Substitutions in a minibinder against a Flavobacteriaceae DUF3298 protein

The starting design is a 66-residue minibinder with two helices, modelled against a DUF3298 domain-containing protein from Flavobacteriaceae. Helix 2 supplies most of the interface, and helix 1 adds a smaller patch.

Target sequence: MEQIKILFFLLTSFFAFEEGHIAADKTTVTVYPDKQKIEIVQEGLFTVIQSEKDSTTVLEQWDQIVHWKKKKTSWAKDLDSFTIKNFDLTDAQNTIRPQITLKYKNKEDLRALGIWYDSEKKQYSITYIPEQNIKTEEGKLDGNYWYFDSDGPFSFTMEPFLQMHENYQKSKIPLNELLAK

Starting design: SIDEFFSKHLKNYLKALRKKISELKNSLKDGGKAEKDLKDFLERVKFDLKLIGKKYLIFKFFYEPN

Structure prediction before any mutation:
């Protein structure tokens, strides 16, 4: 029970609560180096409910995310290195689909998202973790890293929850369904 | 098993890491830039090992639950 709460806090979620309960089926990251801007889109927000306490925790964490302008960074301290933060939590159809816009000053600021820059190769990289199921058109896998050239925008998509054990899959609930109650 | 998967992933990481150590040794001949390269390398290795360790926890929950 405690172990599953820790997993929702993992690097595949940008809602970095210490015991995170909200995850996304799919996260797409786009970097615009010429604008020093990052756009993050999350789709299929969900949680896993195994006790009544889990529902309360999820609602409290979502409340903190919804009120991000009033709440300082305790739930999102990995974002402290970015100069501008904007969270649009619903799309034009009023569907829960977070779009997060971040601005940075230095390429080292990207390390908070696991994105590293090599000035000699003029390439960005992210660590290869097979179970993150990364898809990318611009990235090239070599050894331990996905590499991206620095001469234009690049993107990658992560789907880290494709192979959930049946017991957790049965307890999985979309966030919009939990909120509709 | 989860332990076998973790050992294989770490072994592959360390194999590629040895190649990068070789590249870093060559750049150490450049003086001051070599110090920054070493710091960045050590920070990257620390980050990667932390990420691999977190992935071990994911495997325990999603592929081989108790």
């Amino acid at each position: 029970m405690e172990q599953i709460k820790i997993l929702f806090f993992l690097l595949t979620s940008f809602f970095a609560f210490e015991e995170g309960h909200i995850a996304a089926d799919k996260t797409t990251v786009t970097v615009y180096p010429d604008k020093q801007k990052i756009e993050i889109v999350q789709e299929g927000l969900f949680t896993v409910i195994q006790s009544e306490k889990d529902s309360t925790t999820v609602l409290e964490q979502w409340d903190q995310i919804v009120h991000w302008k009033k709440k300082k960074t305790s739930w999102a301290k990995d974002l402290d290195s970015f100069t501008i933060k904007n969270f649009d939590l619903t799309d034009a159809q009023n569907t829960i689909r977070p779009q997060i816009t971040l601005k940075y000053k230095n390429k080292e600021d990207l390390r908070a998202l696991g994105i590293w820059y090599d000035s000699e190769k003029k390439q960005y990289s992210i660590t290869y973790i097979p179970e993150q199921n990364i898809k990318t058109e611009e990235g090239k896998l070599d050894g331990n890293y996905w590499y991206f050239d620095s001469d234009g925008p690049f993107s990658f998509t992560m789907e880290p929850f494709l192979q959930m054990h049946e017991n957790y899959q049965k307890s999985k609930i979309p966030l919009n369904e939990l909120l509709a109650k | 098993s989860i332990d076998e998967f973790f050992s294989k992933h770490l072994k592959n990481y360390l194999k590629a890491l040895r190649k990068k150590i070789s590249e870093l040794k060559n750049s150490l001949k450049d003086g001051g830039k070599a110090e920054k390269d070493l710091k960045d390398f050590l920070e990257r290795v620390k980050f990667d090992l932390k990420l691999i360790g977190k992935k071990y926890l994911i495997f325990k929950f999603f592929y081989e639950p108790n």

In helix 2, binder R44, F47 and D48 meet a target surface that includes W116, T127 and Y145, and binder L51 lies against target I129. Aromatic residues near the binder's C-terminus reach target F161, M164 and Y168. In helix 1, H9 rests on target I129 and P130, and Y13 on target N144.

All structures here are predicted, and each effect on binding is a judgment computed from the modelled interface, with nothing measured. Substitutions are always in the binder. Each variant is built from and compared with the reference, meaning the best design so far.

1. A16→L/F62→H is expected to hurt. In the starting design, A16 grazes target N144, while F62 lies against target F161 and M164 and shares a backbone hydrogen bond with target H165. The variant cannot be placed reliably, so its contacts are unknown. Polar histidine may suit that hydrophobic patch poorly, or the larger leucine may crowd helix 1.

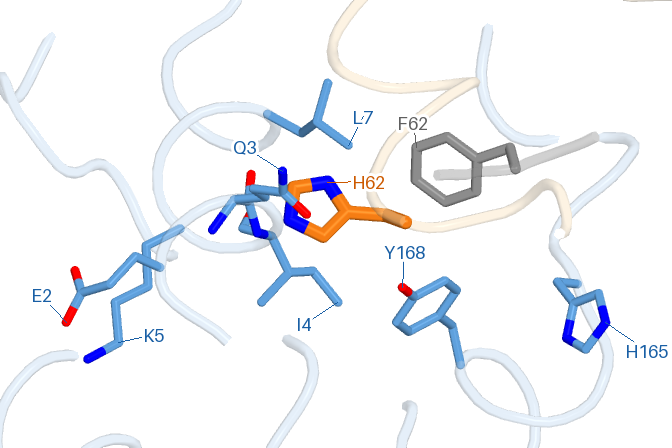
F62→H laid onto the reference pose near target I4, H165 and Y168, with the old side chain gray, the new one orange and target residues blue. In every panel, a dashed line is a polar contact in that particular model; only those that persist from model to model count as bonds in the text.

2. Y13→F, on its own, is also expected to hurt. Y13 rests against target N144 and makes a backbone hydrogen bond with it; with phenylalanine, the prediction settles on no dependable arrangement. Only the hydroxyl is removed, which suggests that it matters, although a backbone bond does not explain why.

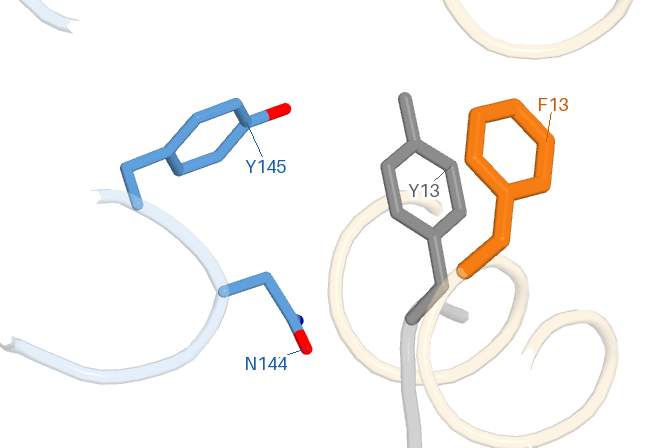
Y13→F beside target N144 and Y145.

3. F61→L/Y63→F is expected to make little difference. Position 61 gives up its packing against target I4 and keeps only a light touch on Y168. Position 63 loses target E131 and its hydrogen bond to Q163, and lies against F161, Q163 and M164 as the pose shifts. New hydrophobic contact may offset the losses. The starting design remains the reference.

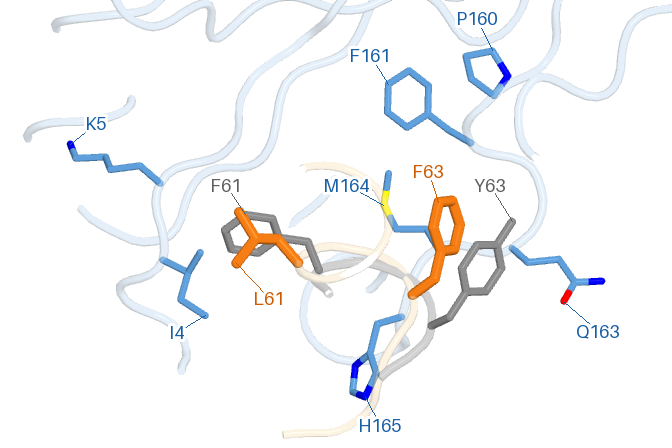
F61→L/Y63→F with target I4, F161, Q163 and M164.

4. K54→Y/F61→Y is expected to help, and becomes the reference. Position 54 has no stable target contact before or after. Position 61 goes from packing against target I4 and Y168 to brushing H21, V48 and Y168. The binder shifts, bringing F62 against target A23, F46 and V48, while binder D40 loses its salt bridge to target R111. The fuller hydrophobic seat for F62 plausibly explains the gain, though neither substitution can be credited alone.

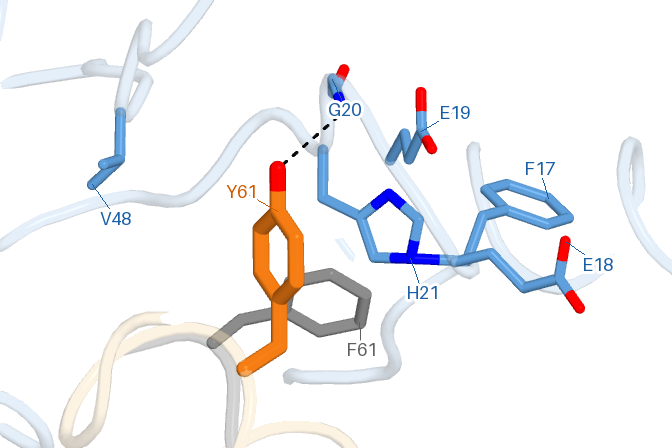
F61→Y near target H21 and V48, with the old binder laid onto the new pose.

5. E64→I is expected to hurt badly. E64, in the C-terminal loop, has no lasting partner on the target, and isoleucine only skims target Y168. Farther away, binder H9 loses target I129 and a hydrogen bond to the Y128 backbone, and binder D48 stops packing against target Y145. The salt bridge from D40 to target R111 returns. An exposed position may prefer a charged side chain, but the local contacts do not explain so large an effect.

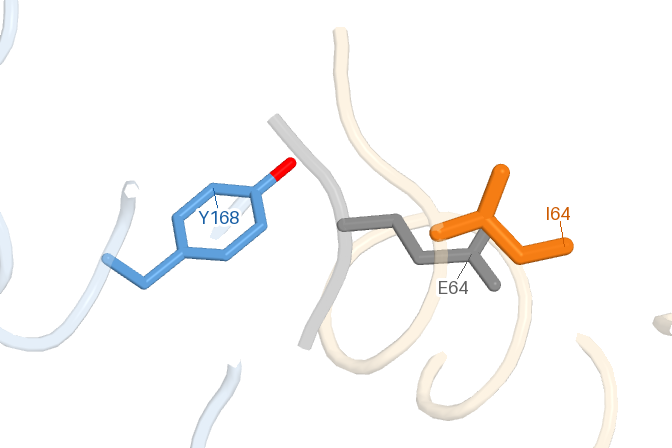
E64→I next to target Y168.

6. D37→K/F41→Y is expected to help, and both substitutions are carried forward. D37 holds a negative charge close to target E120, whereas lysine forms a salt bridge with it. F41 has no consistent contact, and tyrosine just reaches target Y145. Binder E43 comes off target W116. Turning repulsion into attraction is the likeliest reason for the gain, but the pair is not separated here.

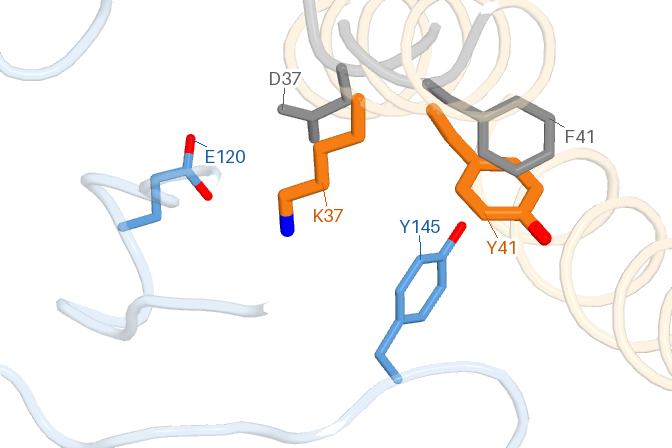
D37→K/F41→Y with target E120 and Y145.

7. Y13→M/F62→Y is expected to hurt severely. In the reference, Y13 meets target N144, and F62 sits among target H21, A23, F46, V48, F161 and M164. No trustworthy placement emerges for the variant. Methionine removes the ring and hydroxyl from a position already sensitive in variant 2, and tyrosine may force a polar group into a largely hydrophobic pocket. Either or both could be responsible.

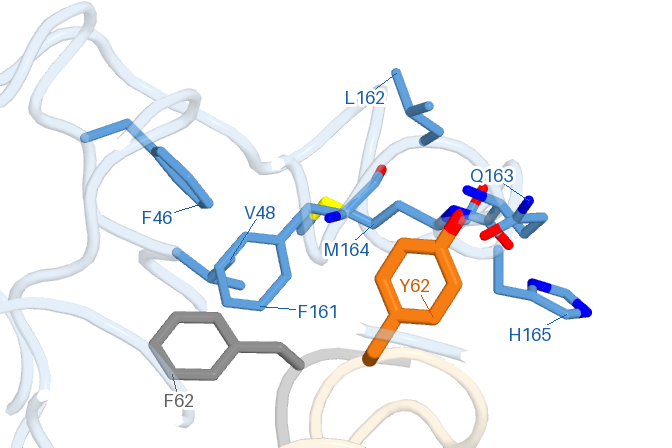
F62→Y laid onto the reference pose, among target F46, V48, F161 and M164.

8. L17→A is expected to help, and this variant takes over as the reference. Leucine and alanine both make only glancing contact with target N144. Elsewhere, binder I52 gains packing against target I129 and Y61 gains a hydrogen bond to target H21, while R44 loses one to target T127. The benefit appears indirect: a smaller side chain may let the helices settle more favorably on the target.

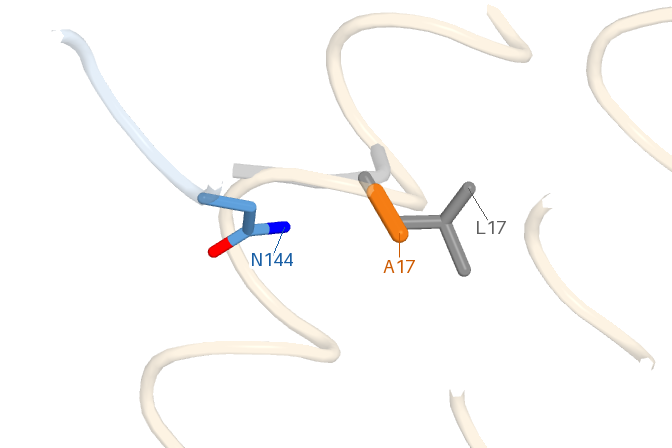
L17→A beside target N144.

9. With K55→V/Y61→R, no real change is expected, and the reference stands. Valine keeps lysine's contact with target I129 but not with Q132. Arginine leaves target H21 and V48 to lie along E19 and hydrogen bond to the G20 backbone. Binder Y41, K50 and P65 gain packing against target Y145, I4 and V48, respectively, so gains and losses may roughly cancel.

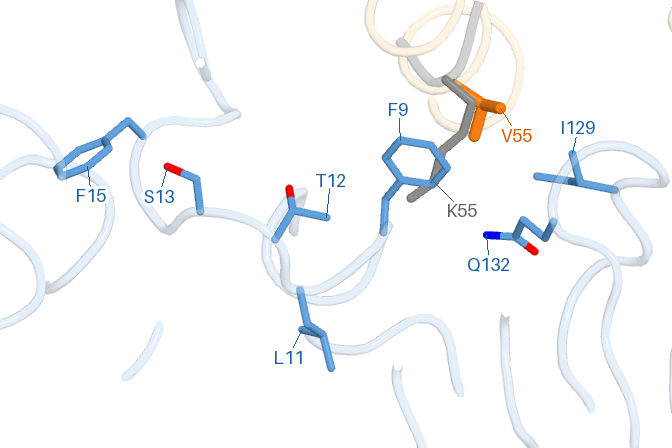
K55→V with target L11, I129 and Q132.

10. L51→N is expected to hurt a great deal. Leucine lies against target I129, while asparagine meets target L11 instead. Binder D48, K55 and Y61 lose their packing against target Y145, Q132 and V48, respectively, and new contacts from binder R44 and Y54 do not compensate. A polar amide is probably a poor replacement for a hydrophobic side chain in the middle of the interface.

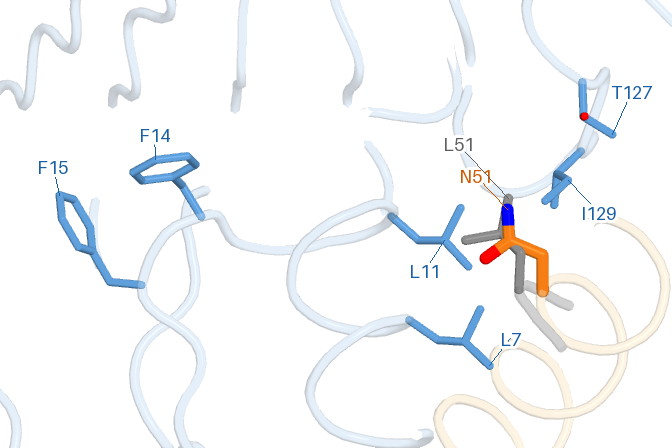
L51→N among target L11, T127 and I129.

11. Y41→V/Y63→F is expected to hurt. Valine loses the light contacts that Y41 makes with target N144 and Y145. F63 keeps target F161 and M164 and adds Q163, but binder Y61 slips off target V48 and F62 off target I22. Since Y63→F is part of the neutral variant 3, suspicion leans toward valine, which also favors helices poorly. That comparison involves a different reference, so it is only suggestive.

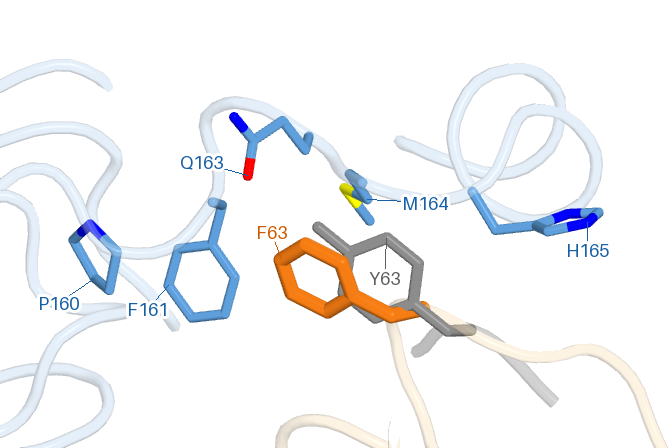
Y63→F near target F161, Q163 and M164, with the old binder laid onto the new pose.

12. The pair F62→L/N66→P is expected to hurt. F62 reaches target H21, I22, A23, F46, V48 and F161, of which leucine retains only F161. Proline gives up a backbone hydrogen bond with target Q50 for a faint contact with Y168, and binder Y61 detaches from target H21 and V48. Leucine probably underfills the pocket, though proline, which restricts the backbone and lacks an amide hydrogen, may contribute.

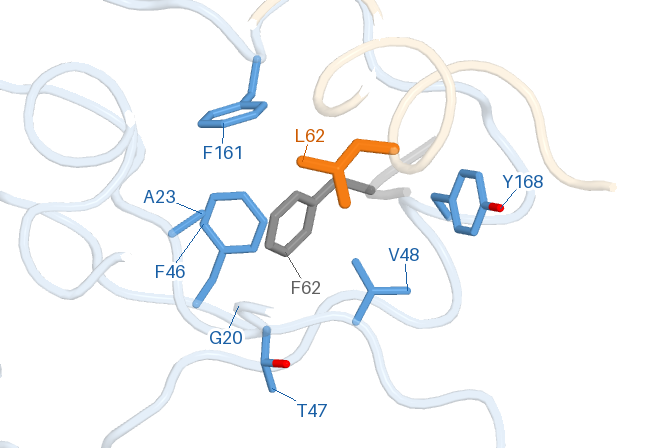
F62→L with target A23, F46, V48 and F161.

13. A17→K/N66→F is expected to hurt considerably. Where alanine only brushes target N144, lysine hydrogen bonds to Y145. Position 66 leaves target Q50 for N167 and Y168. The pose shifts, restoring starting contacts such as those of binder F62 and P65 with target H165, while H9 loses target P130 and Y13 its backbone bond with target N144. The new contacts seem to come at the cost of seating helix 1, and either substitution could drive the move.

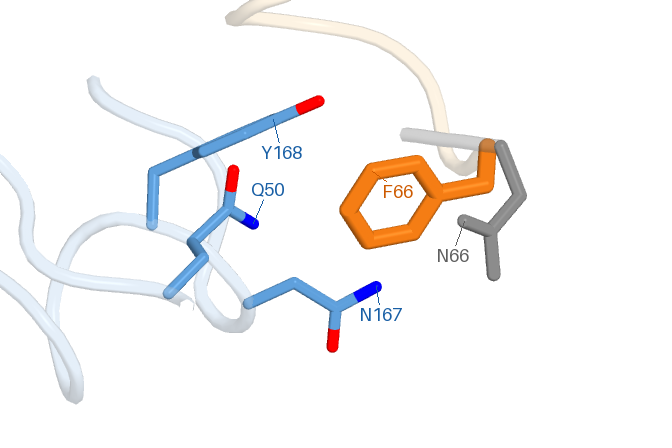
N66→F near target Q50, N167 and Y168, with the old binder laid onto the new pose.

14. F59→H is expected to hurt. Phenylalanine rests against target E131 and P160, whereas histidine hardly reaches E131. Binder Y61 also loses target V48, and F62 loses target H21 and I22. The larger, nonpolar ring may brace this end of helix 2 and so hold its aromatic neighbors in place.

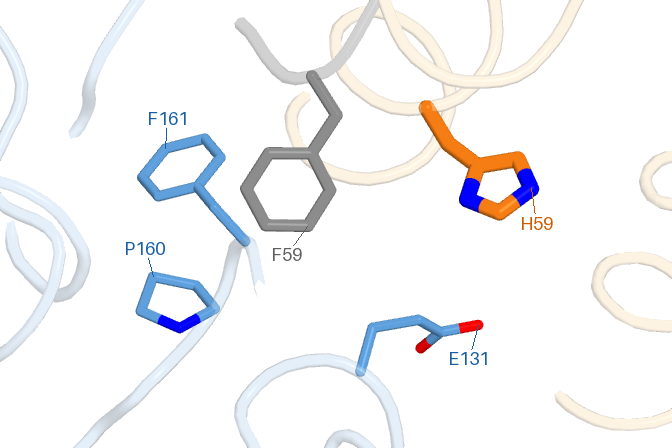
F59→H beside target E131, P160 and F161.

15. K55→A/Y63→H is expected to be about neutral and is not kept. Alanine trades packing against target I129 and Q132 for slight contact with I129 and E131. Histidine leaves target F161 and M164 for Q163, bonding to its backbone. In the shifted pose, binder F6, D48 and F59 lose some packing, while F5 gains target P130 and Y13 and R44 gain hydrogen bonds. These exchanges apparently balance.

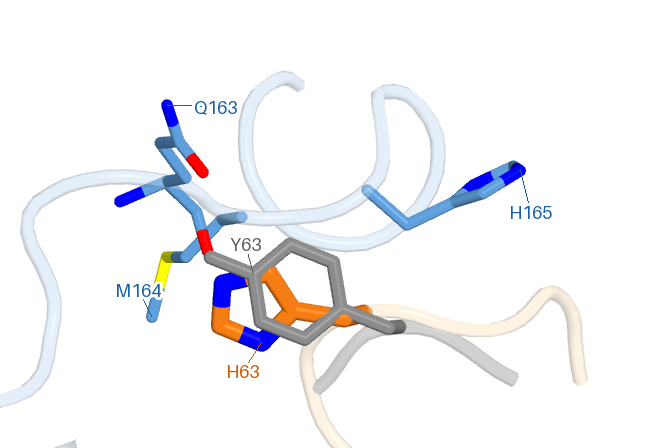
Y63→H near target Q163, M164 and H165, with the old binder laid onto the new pose.

16. I2→V/F6→S is expected to hurt sharply. Position 2 has no persistent target contact in either form. F6 lies against target E131, and serine loses that contact. The binder moves, and despite some new contacts, Y13 loses its backbone bond with target N144 and I52 leaves target I129. Removing the ring is the more drastic change and may destabilize helix 1 or its seating, but it is not tested alone.

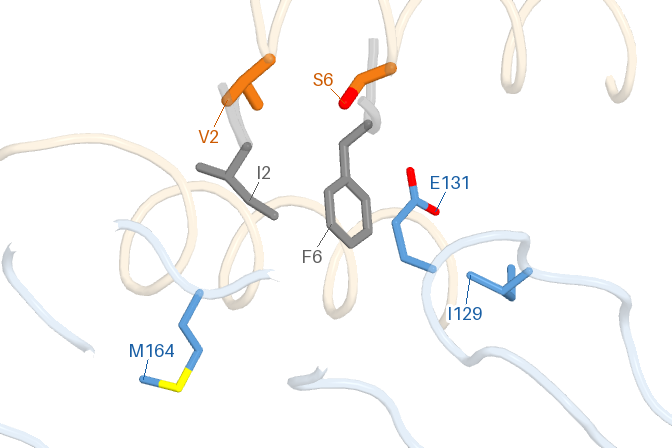
I2→V/F6→S with target I129, E131 and M164.

17. Y54→Q is expected neither to help nor to hurt, so tyrosine stays. Y54 has no regular partner, while glutamine hydrogen bonds to the backbone of target I4 and lies against I4 and F8. Added contact with the target's N-terminal segment seems to be worth little here.

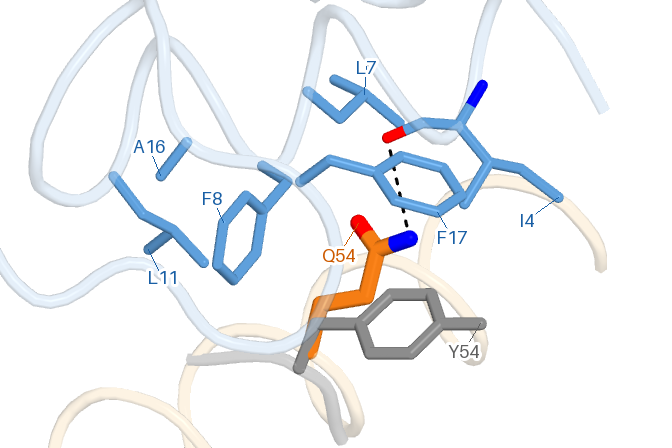
Y54→Q near target I4, L7 and F8.

18. I52→V/Y54→F is expected to hurt greatly. Valine still meets target I129, as isoleucine does, and F54 gains contact with target I4 and K5. Binder Y13 and F62 pick up contacts, but Y61 loses its hydrogen bond to target H21 and its packing against H21 and V48. The shorter valine may support the interface less well, although the contacts do not account for the size of the loss.

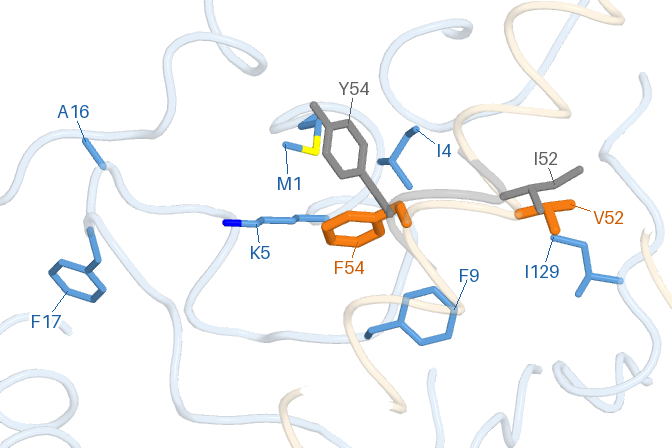
I52→V/Y54→F with target I4, K5 and I129.

The best design overall is variant 8, which carries L17→A/D37→K/F41→Y/K54→Y/F61→Y and is predicted to bind far better than the starting design.

Final design: SIDEFFSKHLKNYLKAARKKISELKNSLKDGGKAEKKLKDYLERVKFDLKLIGYKYLIFKYFYEPN

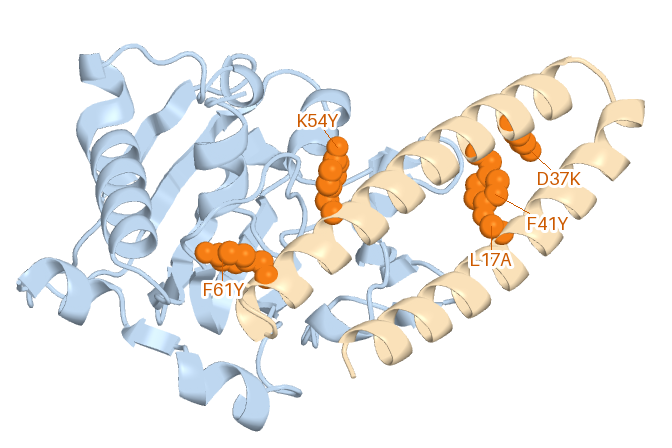
The final complex, with the target pale blue, the binder pale orange and the side chains that differ from the start as orange spheres.

Against this target, the predictions favor a helix with a hydrophobic middle and an aromatic end. Binder L51 and I52 cover target I129, F59 rests on target E131 and P160, and F62 fills the pocket around target A23, F46, V48 and F161. Single substitutions support leucine at 51 and phenylalanine at 59. Every replacement of F62 is expected to hurt, though each comes with a second substitution. Binder R44, F47 and D48 hold the patch around target W116, T127 and Y145, but are never varied.

On helix 1, the predictions favor tyrosine at 13 against target N144, a small residue at 17 and probably an aromatic ring at 6. On helix 2, lysine at 37 facing target E120 is favored together with tyrosine at 41. Binder positions 54, 55, 61 and 63 are more tolerant, each accepting a quite different side chain in at least one neutral variant.

The predictions argue against polar residues at binder positions 51, 59 and 62, isoleucine in place of E64, and probably a negative charge beside target E120. They also disfavor peripheral contacts gained while helix 1 or the aromatic end of helix 2 comes loose.